Designing a minibinder against Neurospora crassa eIF3 subunit K

This site on eukaryotic translation initiation factor 3 subunit K from Neurospora crassa posed a mixed chemical problem. A binder had to cover a patch of aromatic and small nonpolar side chains while also accommodating the polar and acidic groups around it, which are costly to take out of water without a partner.

The target sequence was: MNGEDPQERPDFIRAIINGLERYNPEAAGTLEAYLTQQCEEKFCDCNANRALLKLYQLNPDRIKDEVITNILVKAMTQFPSPQFDLALHLLSPSQSNPGPNSSSELTEAVSKLRALNAQLEGAEYARFWATLDSDDLYADLTTDIAGFEDMIRVRIAQLVGQSYREIQFPVLESWLGLNNSEATTQFITETCGWKVEGDVVQIPKNADNEARKAEIREDVNVDMFARVIKRSWEESA

The starting design, a helical minibinder of 63 residues, was: SDKALLNSVAAKLFAKSYAGGTPEERRQRRAEFRAELEEIIEENGIEDEELIESLLRYFSADQ

Predicted starting complex, target first:
């Protein structure tokens, strides 16, 4: 997993989230600026963003709704990592659910983002793209996140590459949300490095799609088990 | 300490660089605040090259 713990978090951000400044309301401005940088420069620091949500819990007067929705959208790009649910659980009930003390705009936005995220987690990728296109609110919610669709496409491709040696071109085209066979072929060959042979896409052997086959000898290999656990716990810190 | 001073100043300048504007305007403000950060480093005689390099990277217009 990556994006949750970027390779080089700024030291002034590390000082905030690992020290007493994480309780200082004035740190919210710095963490908000850092979120904007993440959105513009196509990386994600989920731990820093959750630190900002925790500051909002302690300082409700500093809450900015657009920051909350941008954090949720950034976390969604990290699927199948549970980053979206981790962020969601730091919201108050009035931010997540309609009610007398709830903003209808924020709760509607959160509800729509939950629907998108559920479709990604359920591998309903064609449905995800249809839902994303179905309402102008989705465009508004994702407008600040540079490369949002492409980040989702790369994540889908990574998961497909972990599970398949070959896949039908029309199926993959629908999962990538590209309604153009030239664009789909370009993404498959140039971004993924896979081959298109007729209407079948050939995916090279790799550690993930080979390990299931090569390691089936009646026993789970200790190194394979350790790698699976490490992947499950390689979250942004 | 030098590290605590630089982190405090860098955090404030970073936040100010994102106070409104377009992404291009913010990149330009980061570059301007890079110069300010460099002056503070020089005035305080800070010589921790690894810290300096890591901080100045986040004020680059190159990204």
């Amino acid at each position: 997993m990556n994006g949750e713990d970027p390779q080089e978090r700024p030291d002034f951000i590390r000082a905030i989230i690992n020290g007493l400044e994480r309780y200082n309301p004035e740190a919210a401005g710095t963490l908000e600026a850092y979120l904007t940088q993440q959105c513009e420069e196509k990386f994600c620091d989920c731990n820093a963003n959750r630190a900002l949500l925790k500051l909002y819990q302690l300082n409700p007067d500093r809450i900015k709704d657009e920051v909350i929705t941008n954090i949720l959208v950034k976390a969604m790009t990290q699927f199948p990592s549970p980053q979206f649910d981790l962020a969601l659980h730091l919201l108050s009930p009035s931010q997540s659910n309609p009610g007398p003390n709830s903003s209808s705009e924020l709760t509607e936005a959160v509800s729509k983002l939950r629907a998108l995220n559920a479709q990604l987690e359920g591998a309903e990728y064609a449905r995800f793209w249809a839902t994303l296109d179905s309402d102008d609110l989705y465009a508004d919610l994702t407008t600040d996140i540079a490369g949002f669709e492409d980040m989702i496409r790369v994540r889908i491709a990574q998961l497909v590459g972990q599970s398949y040696r070959e896949i039908q071109f029309p199926v993959l085209e629908s999962w990538l949300g590209l309604n153009n066979s030239e664009a789909t072929t370009q993404f498959i060959t140039e971004t993924c490095g896979w081959k298109v042979e007729g209407d079948v896409v050939q995916i090279p052997k790799n550690a993930d799609n080979e390990a299931r086959k090569a390691e089936i000898r009646e026993d789970v290999n200790v190194d394979m088990f350790a790698r699976v656990i490490k992947r499950s716990w390689e979250e942004s810190a | 300490s030098d590290k605590a001073l630089l982190n405090s100043v860098a955090a404030k300048l970073f936040a100010k660089s994102y106070a409104g504007g377009t992404p291009e305007e913010r990149r330009q403000r980061r570059a301007e605040f890079r110069a300010e950060l460099e002056e503070i480093i020089e005035e305080n005689g800070i010589e921790d090259e690894e810290l300096i390099e890591s901080l100045l990277r986040y004020f680059s217009a190159d990204q």

All structures and binding outcomes here were computed predictions, not measurements.

In the starting model, binder helix 1 placed N7, A10, A11 and F14 around target F12. Binder F14 also lay against target A33, Y34 and Q37, while binder Y18 covered target A33, T36 and Q37. Helix 3 added L55 and Y58 to the cluster around target F12. At the edges, binder K3, R26 and R57 formed salt bridges with target D11, E40 and E8, respectively. Each candidate was made from the working design, meaning the best one up to that point, and all mutations were in the binder.

1. A11R, F14M and Y18M together ranked far lower than the starting design. These helix 1 positions had covered target F12, T30, A33, Y34, T36 and Q37, and the candidate could no longer be placed reliably. Arginine may have been too large for the space alanine occupied, and flexible methionines may have been poor substitutes for flat rings, but the effects could not be separated. The starting design was retained.

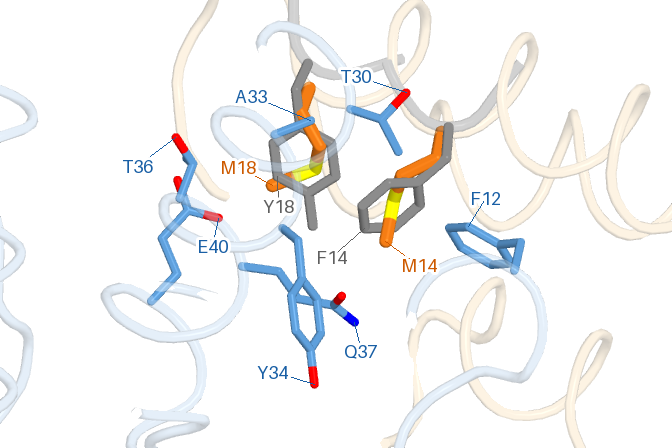
Binder Y18M and F14M, with old side chains in gray and new ones in orange, are shown with target residues including F12, A33, Y34 and Q37 in blue. These views use one predicted model apiece and draw its polar contacts as dashes; only those that persist from model to model count as bonds in the text.

2. N7A, F14V and Y58E left the ranking essentially unchanged. Binder N7 had hydrogen bonded to target D11 and the F12 backbone, and binder Y58 to the backbone of target E8, while both replaced rings had touched target F12. The binder now adopted a different pose, in which none of the new residues made a lasting contact. The tie therefore said little about tolerance within the original pose, and the mutations were not kept.

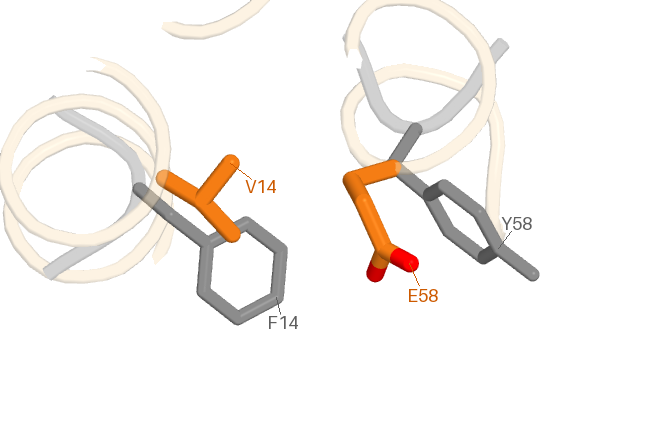
Binder Y58E and F14V are shown with the old binder laid onto the new pose and no target residue near enough to draw.

3. A11S, F14L and A15V were predicted to destabilize the complex. Binder A11 had sat against target F12 and T30, and binder A15 had just grazed target G29, T30 and A33. No dependable pose emerged. Enlarging the alanines could have held helix 1 away from the target, and leucine, though hydrophobic, lacks the broad face of the ring it replaced. The working design stayed as it was.

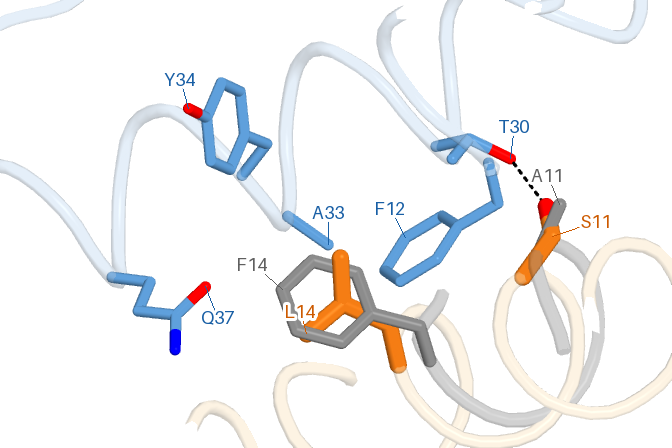
Binder F14L and A11S are shown with target F12, T30, A33, Y34 and Q37.

4. The candidate carrying N7H, F14T and S54H ranked lower and was dropped. Binder S54, on helix 3, had made no consistent contact, whereas N7 and F14 had both engaged target F12. With the new placement uncertain, the cause could only be inferred: histidine may not have reproduced the hydrogen bonds of asparagine, and threonine offered much less nonpolar surface than phenylalanine.

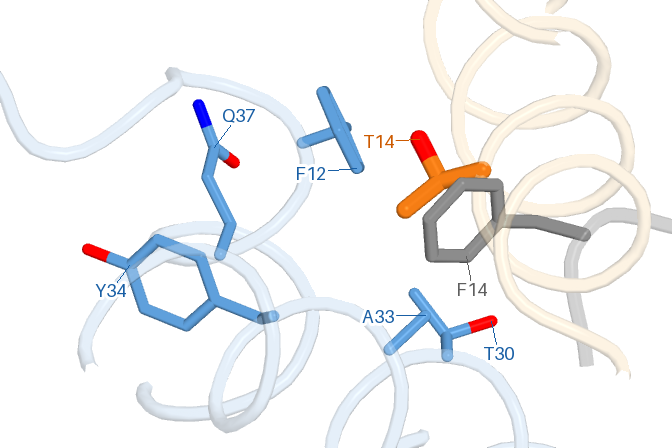
Binder F14T is shown with target F12, T30, A33, Y34 and Q37.

5. P23K and Y58H were predicted to stabilize the complex greatly. On helix 3, Y58 had touched target P10 and F12 and hydrogen bonded to the E8 backbone. The smaller H58 stayed against target P10 and hydrogen bonded to target Q37 instead. On helix 2, P23 had rested on target E40, which K23 only brushed. Pairing the histidine ring with the glutamine amide was a plausible source of the gain, although neither mutation was tested alone. Both entered the working design.

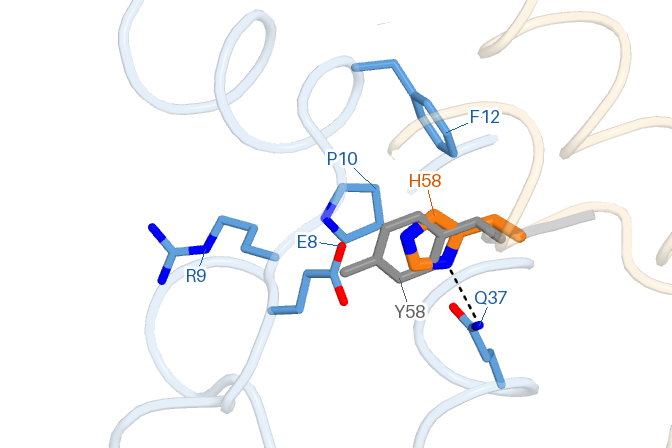
Binder Y58H is shown with target E8, R9, P10, F12 and Q37.

6. With S8A, E49Q and Q63N, the candidate ranked about level with the working design. Binder positions 8 and 49, on helices 1 and 3, had no persistent target contact before or after. The terminal N63 gained packing and a hydrogen bond with target E41, to no clear benefit, perhaps because an exposed bond at a chain end competes with water. None of these mutations was carried forward.

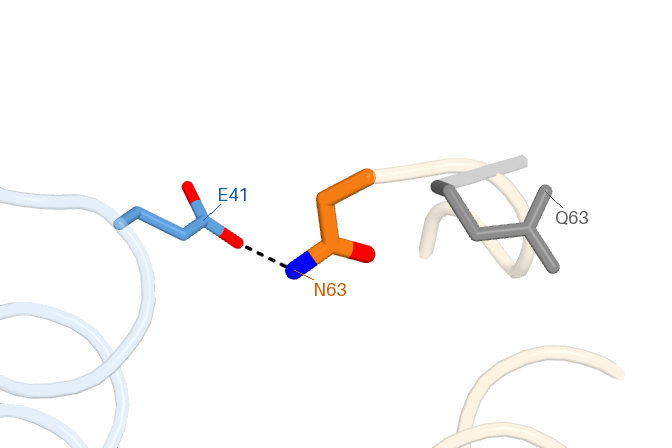
Binder Q63N is shown with target E41.

7. F14I with K23R ranked far lower. Binder F14 had bridged target F12, A33, Y34 and Q37, while K23 had hardly reached target E40, and the candidate had no convincing bound arrangement. Since K23R preserved the charge at a marginal contact, the likelier cause was the exchange of a flat ring for a shorter, branched side chain. The pair was discarded.

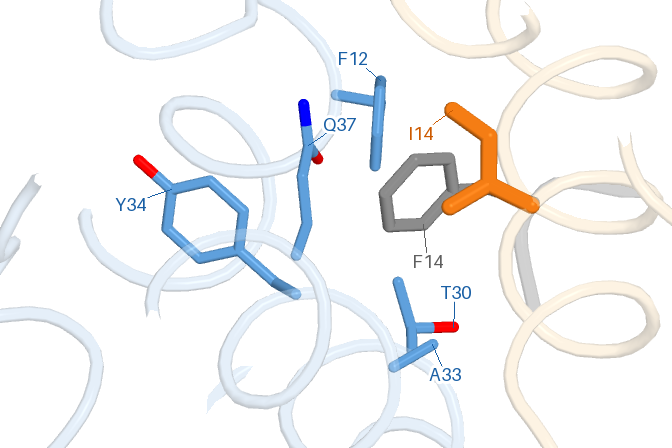
Binder F14I is shown with target F12, T30, A33, Y34 and Q37.

8. F14Y and Y18I were predicted to destabilize the complex severely. The original rings, a turn apart on helix 1, had shared target A33 and Q37, and no trustworthy pose remained to show new contacts. An added hydroxyl at binder position 14 may have lacked room or a partner, or isoleucine at 18 may have fallen short of the target helix. Keeping position 14 aromatic was not sufficient in this combination, and the working design stood.

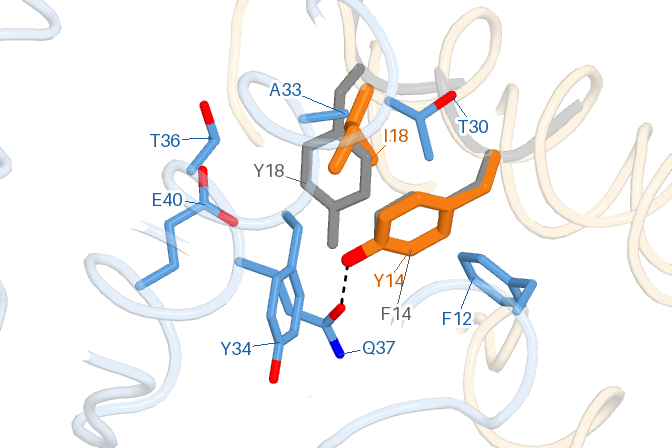
Binder F14Y and Y18I are shown with target residues including F12, A33, Y34, T36 and Q37.

9. Combining A10L, A11T and F14A sent the ranking far lower. All of the original residues had touched target F12, and the backbone of binder A11 had hydrogen bonded to target T30. The new pose was too uncertain to interpret. Extra bulk at the alanine positions evidently did not make up for removing the ring, and may have added crowding. The candidate was set aside.

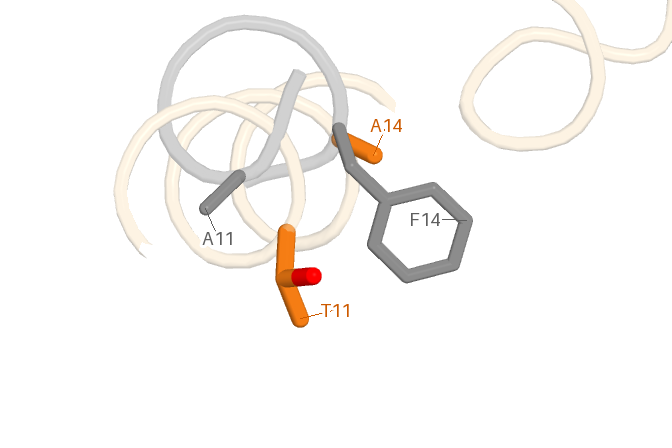
Binder F14A and A11T are shown with the old binder superimposed on the new pose and no target residue within drawing range.

10. A10T, F14V and Y18N ranked far below the working design, which was kept. These helix 1 positions had formed a strip running from target F12 to Q37, and the candidate found no well-defined placement. Smaller or more polar side chains probably covered that strip poorly. F14V had also appeared in the level result of candidate 2, but with different companion mutations, a different parent and a rearranged pose.

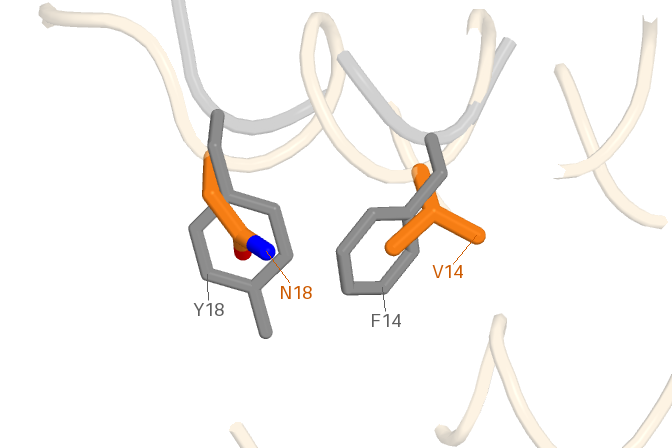
Binder F14V and Y18N are shown with the old binder overlaid on the new pose and no target residue close enough to include.

11. For N7F, F14M and R57A, the prediction was a much less stable complex. The mutations removed the amide that had hydrogen bonded to target D11 and F12, the ring beside target F12 and Y34, and the helix 3 salt bridge to target E8. No reliable pose was obtained, and any of these losses could have contributed. The working design was unchanged.

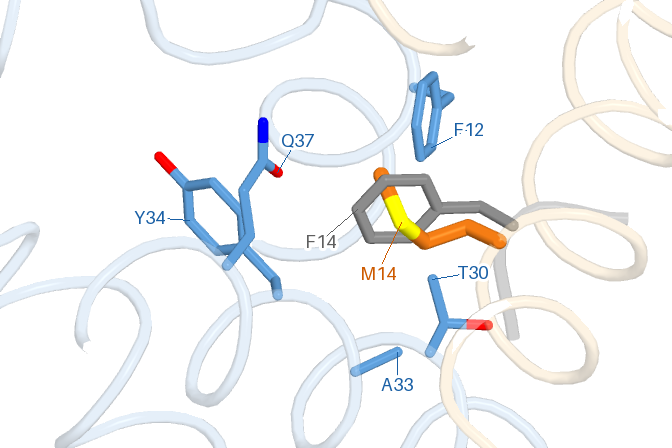
Binder F14M is shown with target F12, T30, A33, Y34 and Q37.

12. K3R, A35V and L55T ranked higher and joined the working design. On helix 1, R3 preserved the salt bridge to target D11, although it also came near the positive charge of target R14. On helix 3, T55 touched target F12 as leucine had, and position 35 on helix 2 remained out of steady contact. The contacts did not explain the gain, but showed that a smaller, more polar residue could fit at binder position 55.

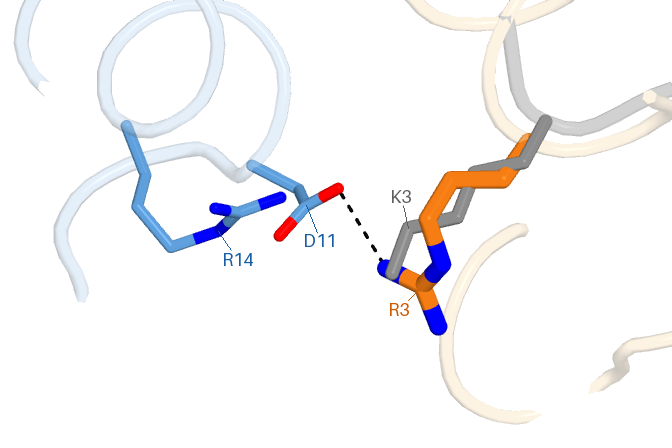
Binder K3R is shown with target D11 and R14.

13. N7K and L51K were predicted to destabilize the complex sharply. Binder K7 still lay against target D11, F12 and A15, but lost the hydrogen bonds asparagine had made to D11 and the F12 backbone. On helix 3, K51 kept leucine's contact with target D11 and added a salt bridge, while binder R3 lost its own bridge to that residue. New contacts elsewhere, including binder R30 with target E41 and binder F59 with target F12, did not compensate. The missing hydrogen bonds, or too many positive charges around one aspartate, may have been responsible. Neither mutation was kept.

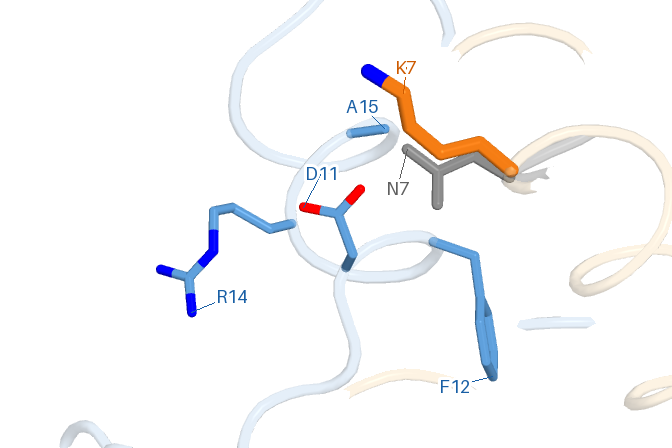
Binder N7K is shown with target D11, F12, R14 and A15.

14. R29N with F33Q ranked higher and became the working design. Neither helix 2 position had a stable target contact before or after. Nearby, binder R26 gained packing against target T36 and binder R30 formed a salt bridge with target E40, while binder A15 lost contact with target T30. The benefit may have been indirect, through a small adjustment of helix 2 or its side chains.

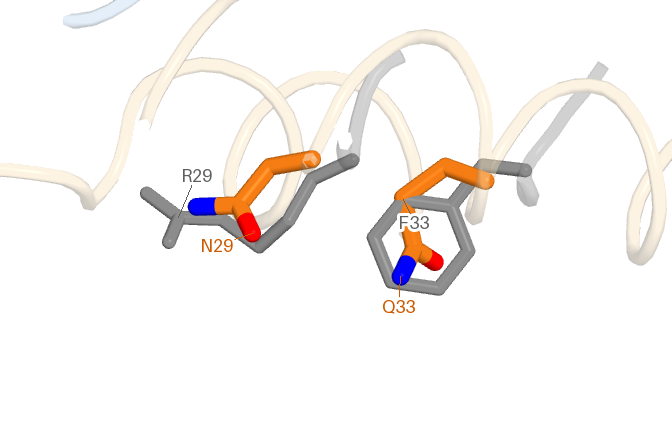
Binder R29N and F33Q are shown with no target residue near enough to draw.

Candidate 14 was the best design overall, ranking far higher than the start, with a confidently predicted interface. It carried K3R, P23K, R29N, F33Q, A35V, L55T and Y58H.

Its sequence was: SDRALLNSVAAKLFAKSYAGGTKEERRQNRAEQRVELEEIIEENGIEDEELIESTLRHFSADQ

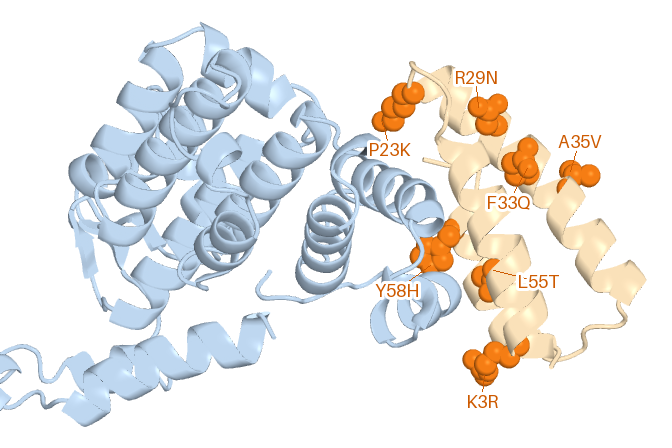
The whole final complex is shown with the target in pale blue, the binder in pale orange and the side chains that differ from the start as orange spheres.

For this target, the predictions favored a helix 1 face with small residues at A10 and A11, rings at F14 and Y18, and a hydrogen-bonding amide at N7, together covering target F12 and the helix from T30 to Q37. Every candidate that replaced binder F14 lost the original pose or could not be placed confidently, although that position was never mutated alone.

Around this core, the favored design had binder H58 against target P10 and hydrogen bonded to Q37, binder T55 against target F12, and binder L51 against target D11. Positive side chains met the acidic rim, with binder R3 at target D11 and binder R26 and R30 at target E40. The predictions argued against combinations that enlarged the interface alanines, replaced the helix 1 rings, or traded the hydrogen bonds of binder N7 for more positive charge around target D11.